# A nanobody against an Acinetobacter ThiS family protein

The target is a ThiS family protein from Acinetobacter.

Target sequence: MAEIKIKIETYGVIERHLPKDLILSCIENGLVAEILKQISDRYPDSLKSLDRCACAIGDEIISRHQKLSKDCTLVLLSPVAGG

Starting nanobody, numbered sequentially along the chain: QVKLEESGGGLVQAGGSLRLSCAASERAFRSPLMAWFRQAPGAEREFVAVIHTQLDLPYYADSVKGRFTISRDNAKVTVYLQMNNLKREDTAVYFCAVSRRVSGLRSSSSYDYWGQGTQVTVSS

Backbone model:
Amino acid sequence: MAEIKIKIETYGVIERHLPKDLILSCIENGLVAEILKQISDRYPDSLKSLDRCACAIGDEIISRHQKLSKDCTLVLLSPVAGG
Amino acid sequence: QVKLEESGGGLVQAGGSLRLSCAASERAFRSPLMAWFRQAPGAEREFVAVIHTQLDLPYYADSVKGRFTISRDNAKVTVYLQMNNLKREDTAVYFCAVSRRVSGLRSSSSYDYWGQGTQVTVSS
Repeated sequence: MAEIKIKIETYGVIERHLPKDLILSCIENGLVAEILKQISDRYPDSLKSLDRCACAIGDEIISRHQKLSKDCTLVLLSPVAGG
Repeated sequence: QVKLEESGGGLVQAGGSLRLSCAASERAFRSPLMAWFRQAPGAEREFVAVIHTQLDLPYYADSVKGRFTISRDNAKVTVYLQMNNLKREDTAVYFCAVSRRVSGLRSSSSYDYWGQGTQVTVSS
């Protein structure tokens, strides 16, 4: 069972709660939601911001139910906080 | 074909405003990211603003937050940068750029296609 590496990029309010250059691993065909759970388990302060993020890979916004089949960059796009 | 053409630059006094336009081909306008960068003489190209075109989410460099606004007009196939309260430090050539990837939003190396640039000069 192969592991894949997922680089995490963040924009907006979520940036405050996660380190730069975060890399996680999951088994091949793991769900995006499972990566997000790894993040919230390790960084609990990110949970509210994570719930509000859109997820993107490549040129597409993707569902949290989508499977990850290879190494990729998962981009988390959150709103900018007011003012 | 991807084409980008900036306009609206010029000479303006400090404290003034300008609106830059980036006329885009339909193919360029469908890109997930559309951004503005700037380059002062002798400096590296600097991130200014980007908008995620599907989510309509903008992100700004700290140096321009609260003063600049990026927006899009789908009917005119145009991206704008409204620049208010201009400062001498804002003097630069401003470039419109697009990327097909939603990663490295603040890095110029992430952008595939660039316009030719429009000069903005802020005088005291």

All structures and changes in binding described here come from computation, not measurement.

## CDR3 and the target surface from Y11 to D59

The nanobody substitution S103->T is predicted to bind more tightly and becomes the baseline, the design on which later mutants are built and judged. Serine only grazes target E9, Y11, T73 and V75, whereas threonine hydrogen-bonds to E9. Its extra methyl group may help hold the hydroxyl in position.

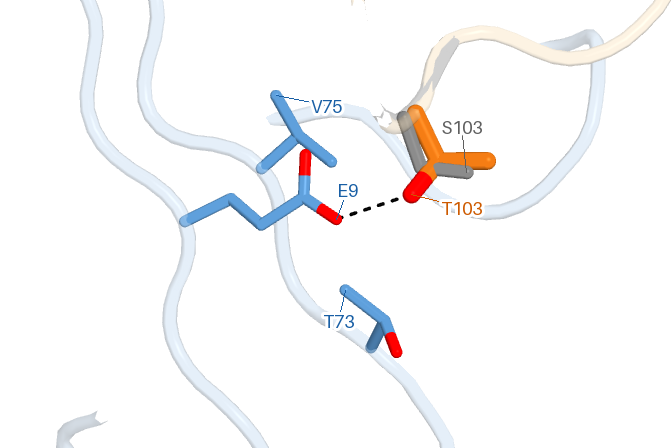
S103->T beside target E9, T73 and V75, with the old side chain gray, the new one orange and target residues blue. In every panel, a dashed line is a polar contact in that particular model; some don't hold up in repeat predictions, and the text doesn't count them.

R100->S is predicted to be strongly deleterious. Arginine merely brushes target G58 and D59, and serine still brushes D59, so contacts explain little. The positive charge may matter near that aspartate.

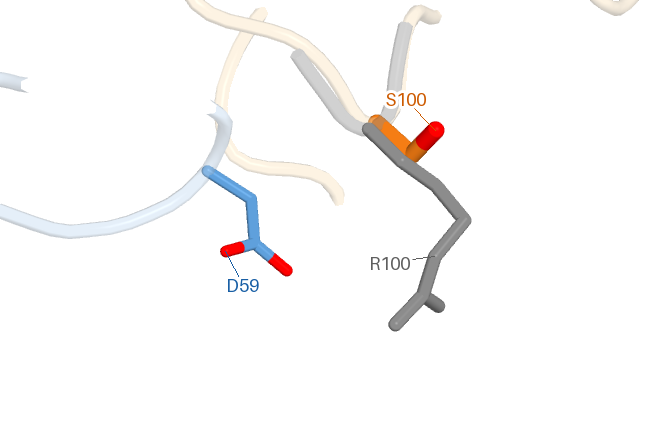
R100->S near target D59.

For R100->Y/L105->W, the predicted effect is strongly negative, and the complex cannot be modelled reliably. In the baseline, L105 lies against target Y11 and hydrogen-bonds to it through the backbone. Tryptophan may be too bulky here, although losing R100 could be enough by itself.

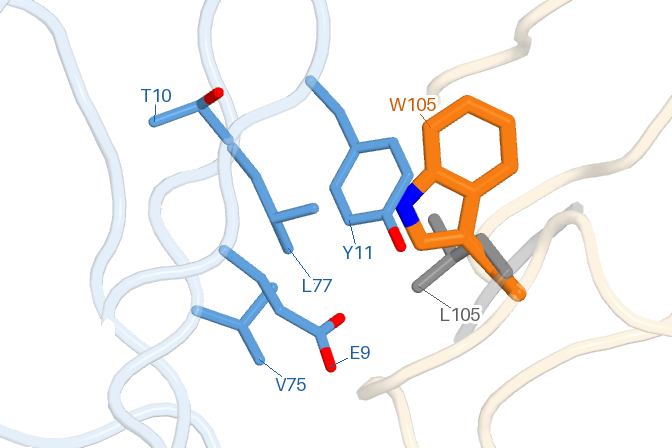
L105->W laid onto the earlier design's pose, with target E9, T10, Y11, V75 and L77.

The V102->I/L105->M mutant is predicted to bind more weakly. I102 keeps valine's packing on target A56 and D59 and its backbone bond to G58, and adds E60 and V75. M105 holds on to target Y11 and reaches L77. Elsewhere, nanobody T103 trades its bond to E9 for packing on T73, G104 loses its bond to Y11, and L55 leaves A54. The added contacts may come at the cost of the loop's fit.

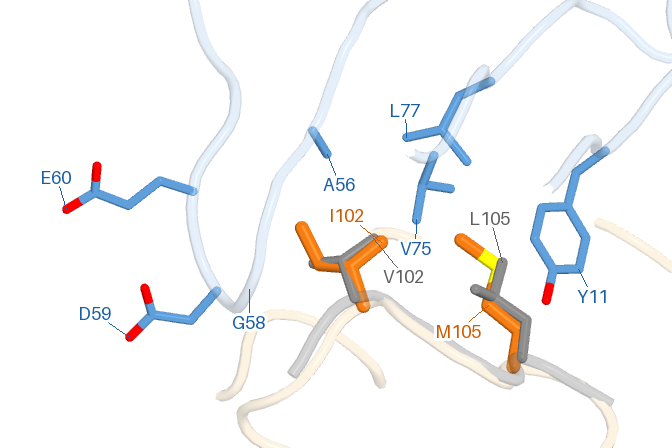
V102->I/L105->M with target Y11, A56, G58, D59, E60, V75 and L77.

S110->A is predicted to bind much more weakly, although neither side chain makes lasting contact with the target. Nanobody V102 stops packing on target D59, and T103 again swaps E9 for T73. An indirect effect is plausible, with the serine hydroxyl helping to shape CDR3.

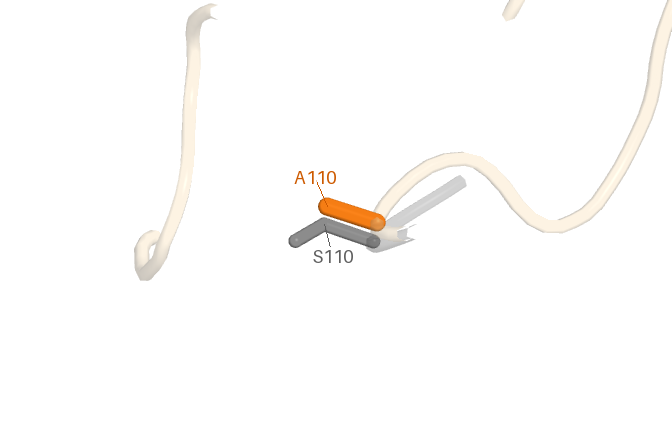
S110->A, with no target residue close enough to be drawn.

R106->G has a large negative predicted effect and leaves the binding position uncertain. Arginine rests on target Y11 and forms a salt bridge with E15. Glycine can do neither, and its flexibility may also loosen the loop.

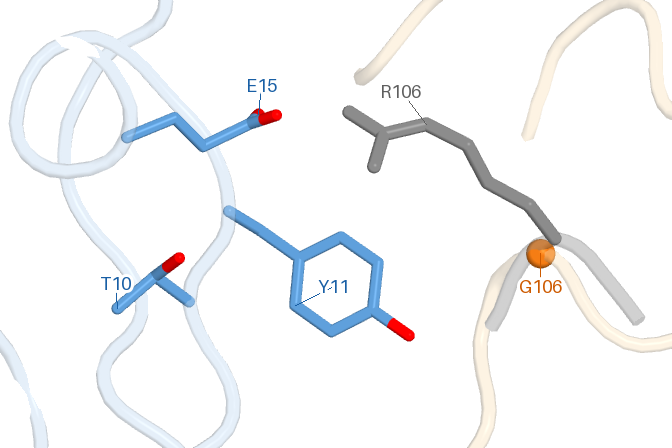
R106->G with target T10, Y11 and E15.

## Where CDR2 and CDR3 meet the target strands

P58->A/L105->P is predicted to be highly deleterious, with no dependable model of the complex. Nanobody P58 only skims target V80, while L105 both packs and bonds to Y11. Proline lacks a backbone NH and restricts the chain, which could disrupt that pairing, but the two substitutions cannot be separated.

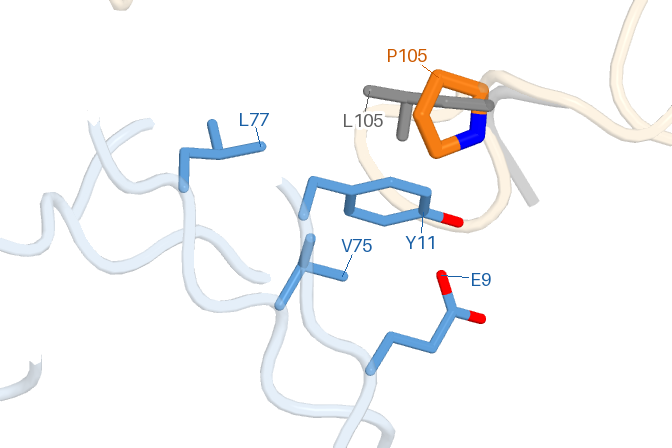
L105->P laid onto the earlier design's pose, with target E9, Y11, V75 and L77.

G104->N is predicted to be neutral, and the baseline keeps glycine. Asparagine preserves the backbone hydrogen bonds to target E9 and Y11, though nanobody V102 loses its packing on D59. Because these bonds use the main chain, they appear not to require glycine.

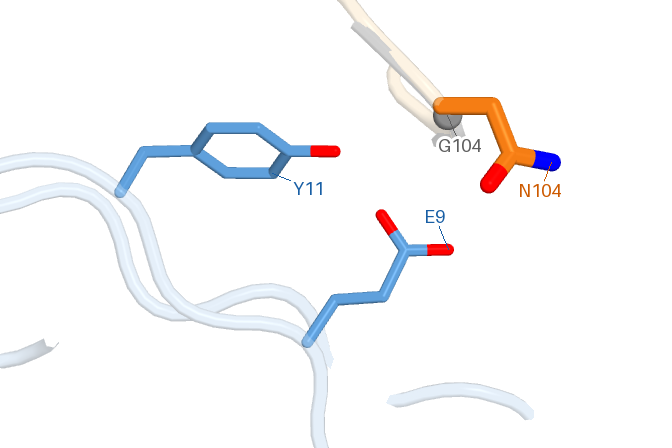
G104->N beside target E9 and Y11.

Y59->I/V102->F is predicted to bind far more weakly. Nanobody Y59 covers target Y11, G12, L77 and V80 and hydrogen-bonds to the S78 backbone, while isoleucine retains only Y11. F102 keeps valine's contacts and spreads onto target E60, I61, V75 and L77, but nanobody H52 loses I61 and T103 loses its bond to E9. The larger footprint at 102 does not rescue the pair.

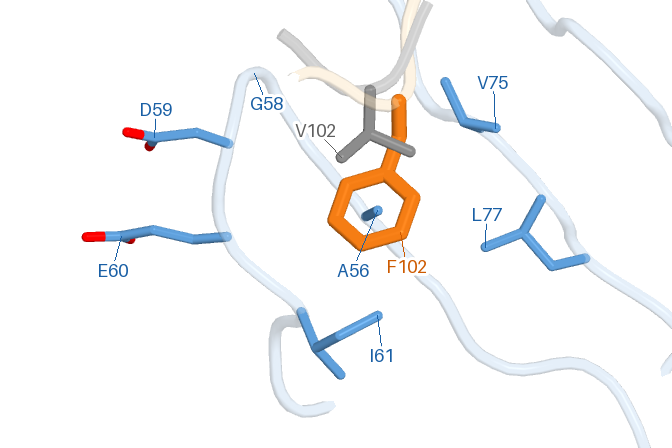
V102->F with target A56, G58, D59, E60, I61, V75 and L77.

The predicted effect of P32->V/L55->G is sharply negative, and no reliable placement emerges. In the baseline, P32 of CDR1 sits against target D59, and L55 of CDR2 covers the hydrophobic A54, I61 and L77. Glycine would leave that patch exposed, though replacing the rigid proline may also contribute.

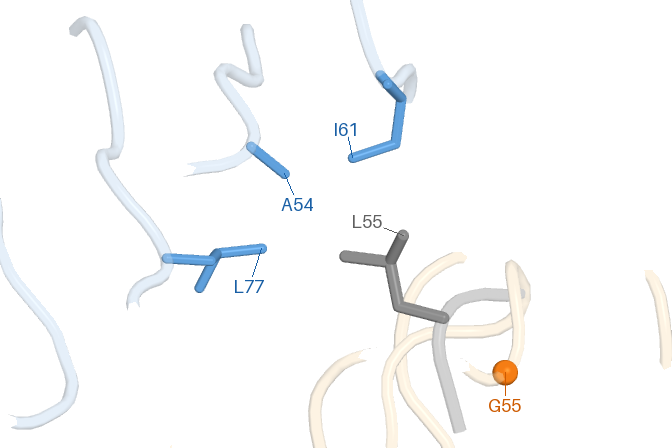
L55->G with target A54, I61 and L77.

R101->Q/L105->T is also predicted to bind much more weakly, without a well-defined complex. Nanobody R101 has only a glancing contact with target G58, but glutamine removes a charge near an acidic loop. Threonine offers target Y11 a shorter, more polar partner than leucine. Either change could be responsible.

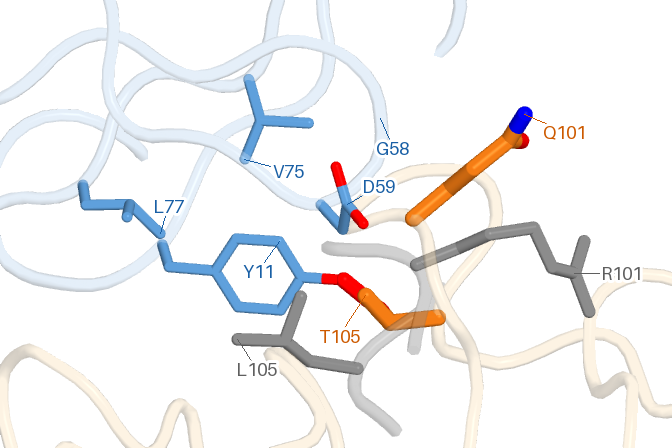
R101->Q/L105->T with target Y11, G58, D59, V75 and L77.

L55->M/G104->R is predicted to be strongly deleterious, and its placement is uncertain. Methionine stays hydrophobic but may fit target A54, I61 and L77 differently from leucine. Position 104 accepts asparagine, yet the longer arginine might disturb the backbone bonds to target E9 and Y11. Neither substitution is tested alone.

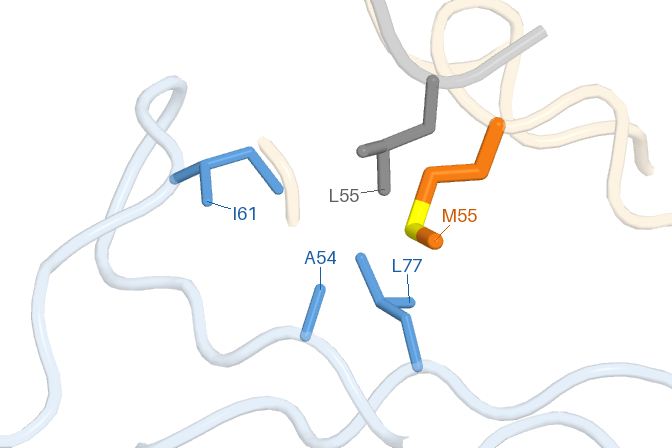
L55->M with target A54, I61 and L77.

## The patch around target Y11 and L77

Nanobody Y59->N is predicted to bind far more weakly and yields no trustworthy pose. Asparagine can form hydrogen bonds, but is probably too short to reach the target S78 backbone or cover Y11, G12, L77 and V80 as tyrosine does.

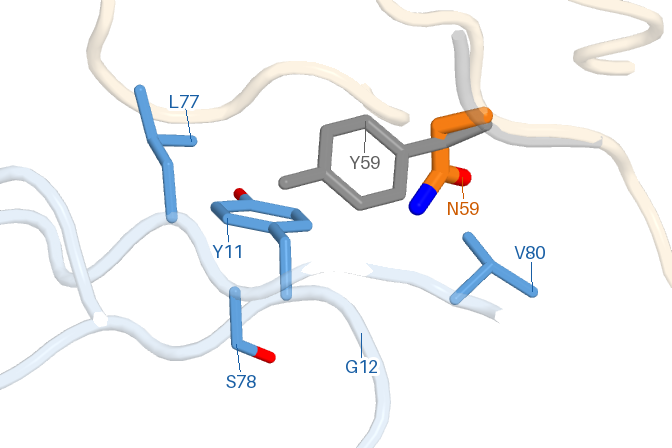
Y59->N laid onto the earlier design's pose, with target Y11, G12, L77, S78 and V80.

Y59->I alone likewise has a strongly negative predicted effect, with an unresolved binding position. It could therefore account for the earlier result with V102->F. Neither a small polar residue nor an aliphatic one replaces tyrosine, suggesting that this site needs its broad ring, its hydroxyl or both.

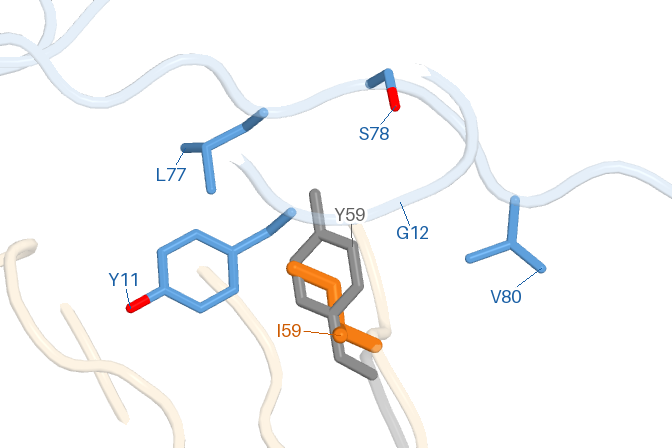
Y59->I with target Y11, G12, L77, S78 and V80.

R101->A/L105->V is predicted to be severely deleterious, again without a credible complex. Alanine removes the charge beside target G58, and valine shortens the side chain facing Y11. As with R101->Q/L105->T, lost charge and poorer packing cannot be told apart.

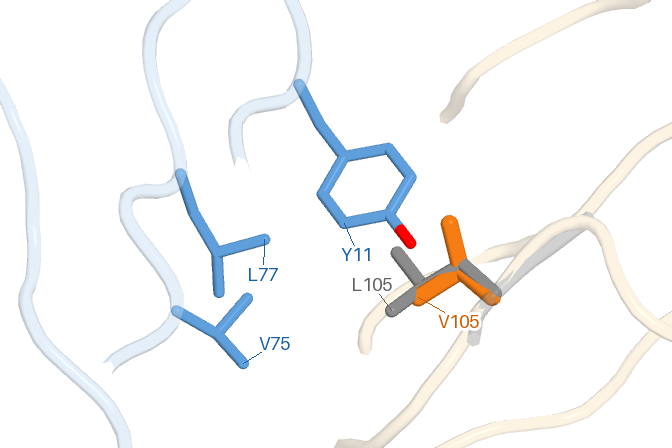
L105->V laid onto the earlier design's pose, with target Y11, V75 and L77.

H52->V/L105->M is predicted to bind more tightly and becomes the baseline. V52 keeps histidine's contact with target L77 but gives up I61. Nanobody Q54 now packs on I61 and hydrogen-bonds to the D59 backbone, perhaps using room freed by the smaller valine. M105 preserves leucine's packing and backbone bond at target Y11.

Meanwhile, nanobody L55 leaves target A54 and L77, and T103 exchanges its E9 bond for packing on T73, so that bond appears dispensable. Neither substitution can take sole credit, and methionine also featured in a mutant predicted to bind more weakly.

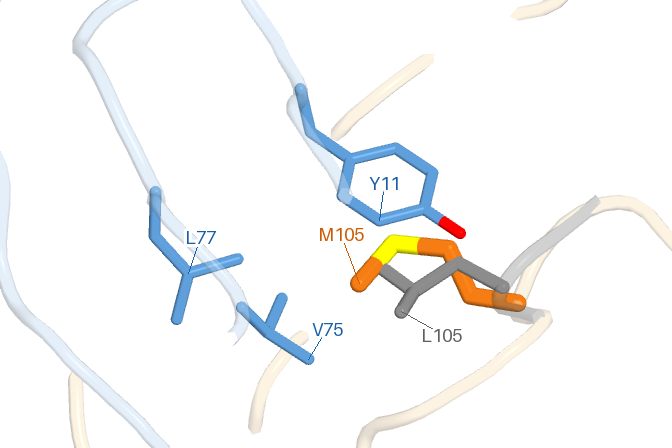
L105->M with target Y11, V75 and L77.

Against this baseline, V52->L is predicted to bind much more weakly, so valine stays. Both side chains pack on target L77, and nanobody V102 even gains V75. The contacts do not explain the drop, though leucine's extra length may strain the local fit.

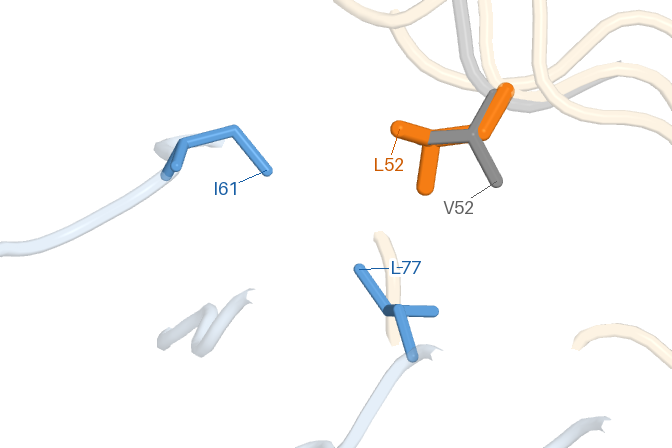
V52->L with target I61 and L77.

## The whole interface

The best design carries H52->V/S103->T/L105->M. It is predicted to bind much more tightly than the starting nanobody, with a confidently modelled interface.

Final sequence: QVKLEESGGGLVQAGGSLRLSCAASERAFRSPLMAWFRQAPGAEREFVAVIVTQLDLPYYADSVKGRFTISRDNAKVTVYLQMNNLKREDTAVYFCAVSRRVTGMRSSSSYDYWGQGTQVTVSS

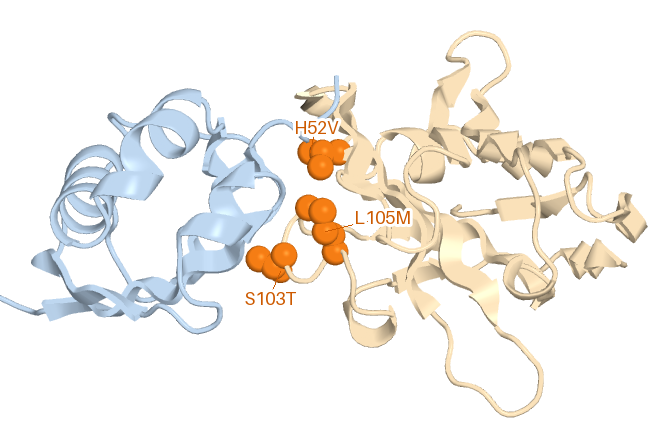
The final complex, with the target pale blue, the nanobody pale orange and side chains that differ from the start as orange spheres.

The predictions favor a CDR3 whose backbone bonds to target G58 through V102, to E9 and Y11 through G104, and to Y11 through residue 105. Its side chains are valine at 102 against A56 and D59, threonine at 103 against T73 and V75, and methionine or leucine at 105 against Y11. Position 104 accepts glycine or asparagine, and 106 favors an arginine that spans target Y11 and E15.

In CDR2, the predictions favor tyrosine at 59 to cover the target's Y11 and L77 patch and bond to S78. Valine at 52 suits L77, with nanobody Q54 and L55 against I61, while P32 of CDR1 meets target D59.

They argue against replacing nanobody Y59 or R106, putting leucine at 52, or assuming that R100 and S110 are free to change because they make little or no contact. Larger residues at 102, changes at 101, and tryptophan, proline, threonine or valine at 105 also look unfavorable, though only from paired substitutions. On this target, extra contacts alone do not ensure tighter predicted binding.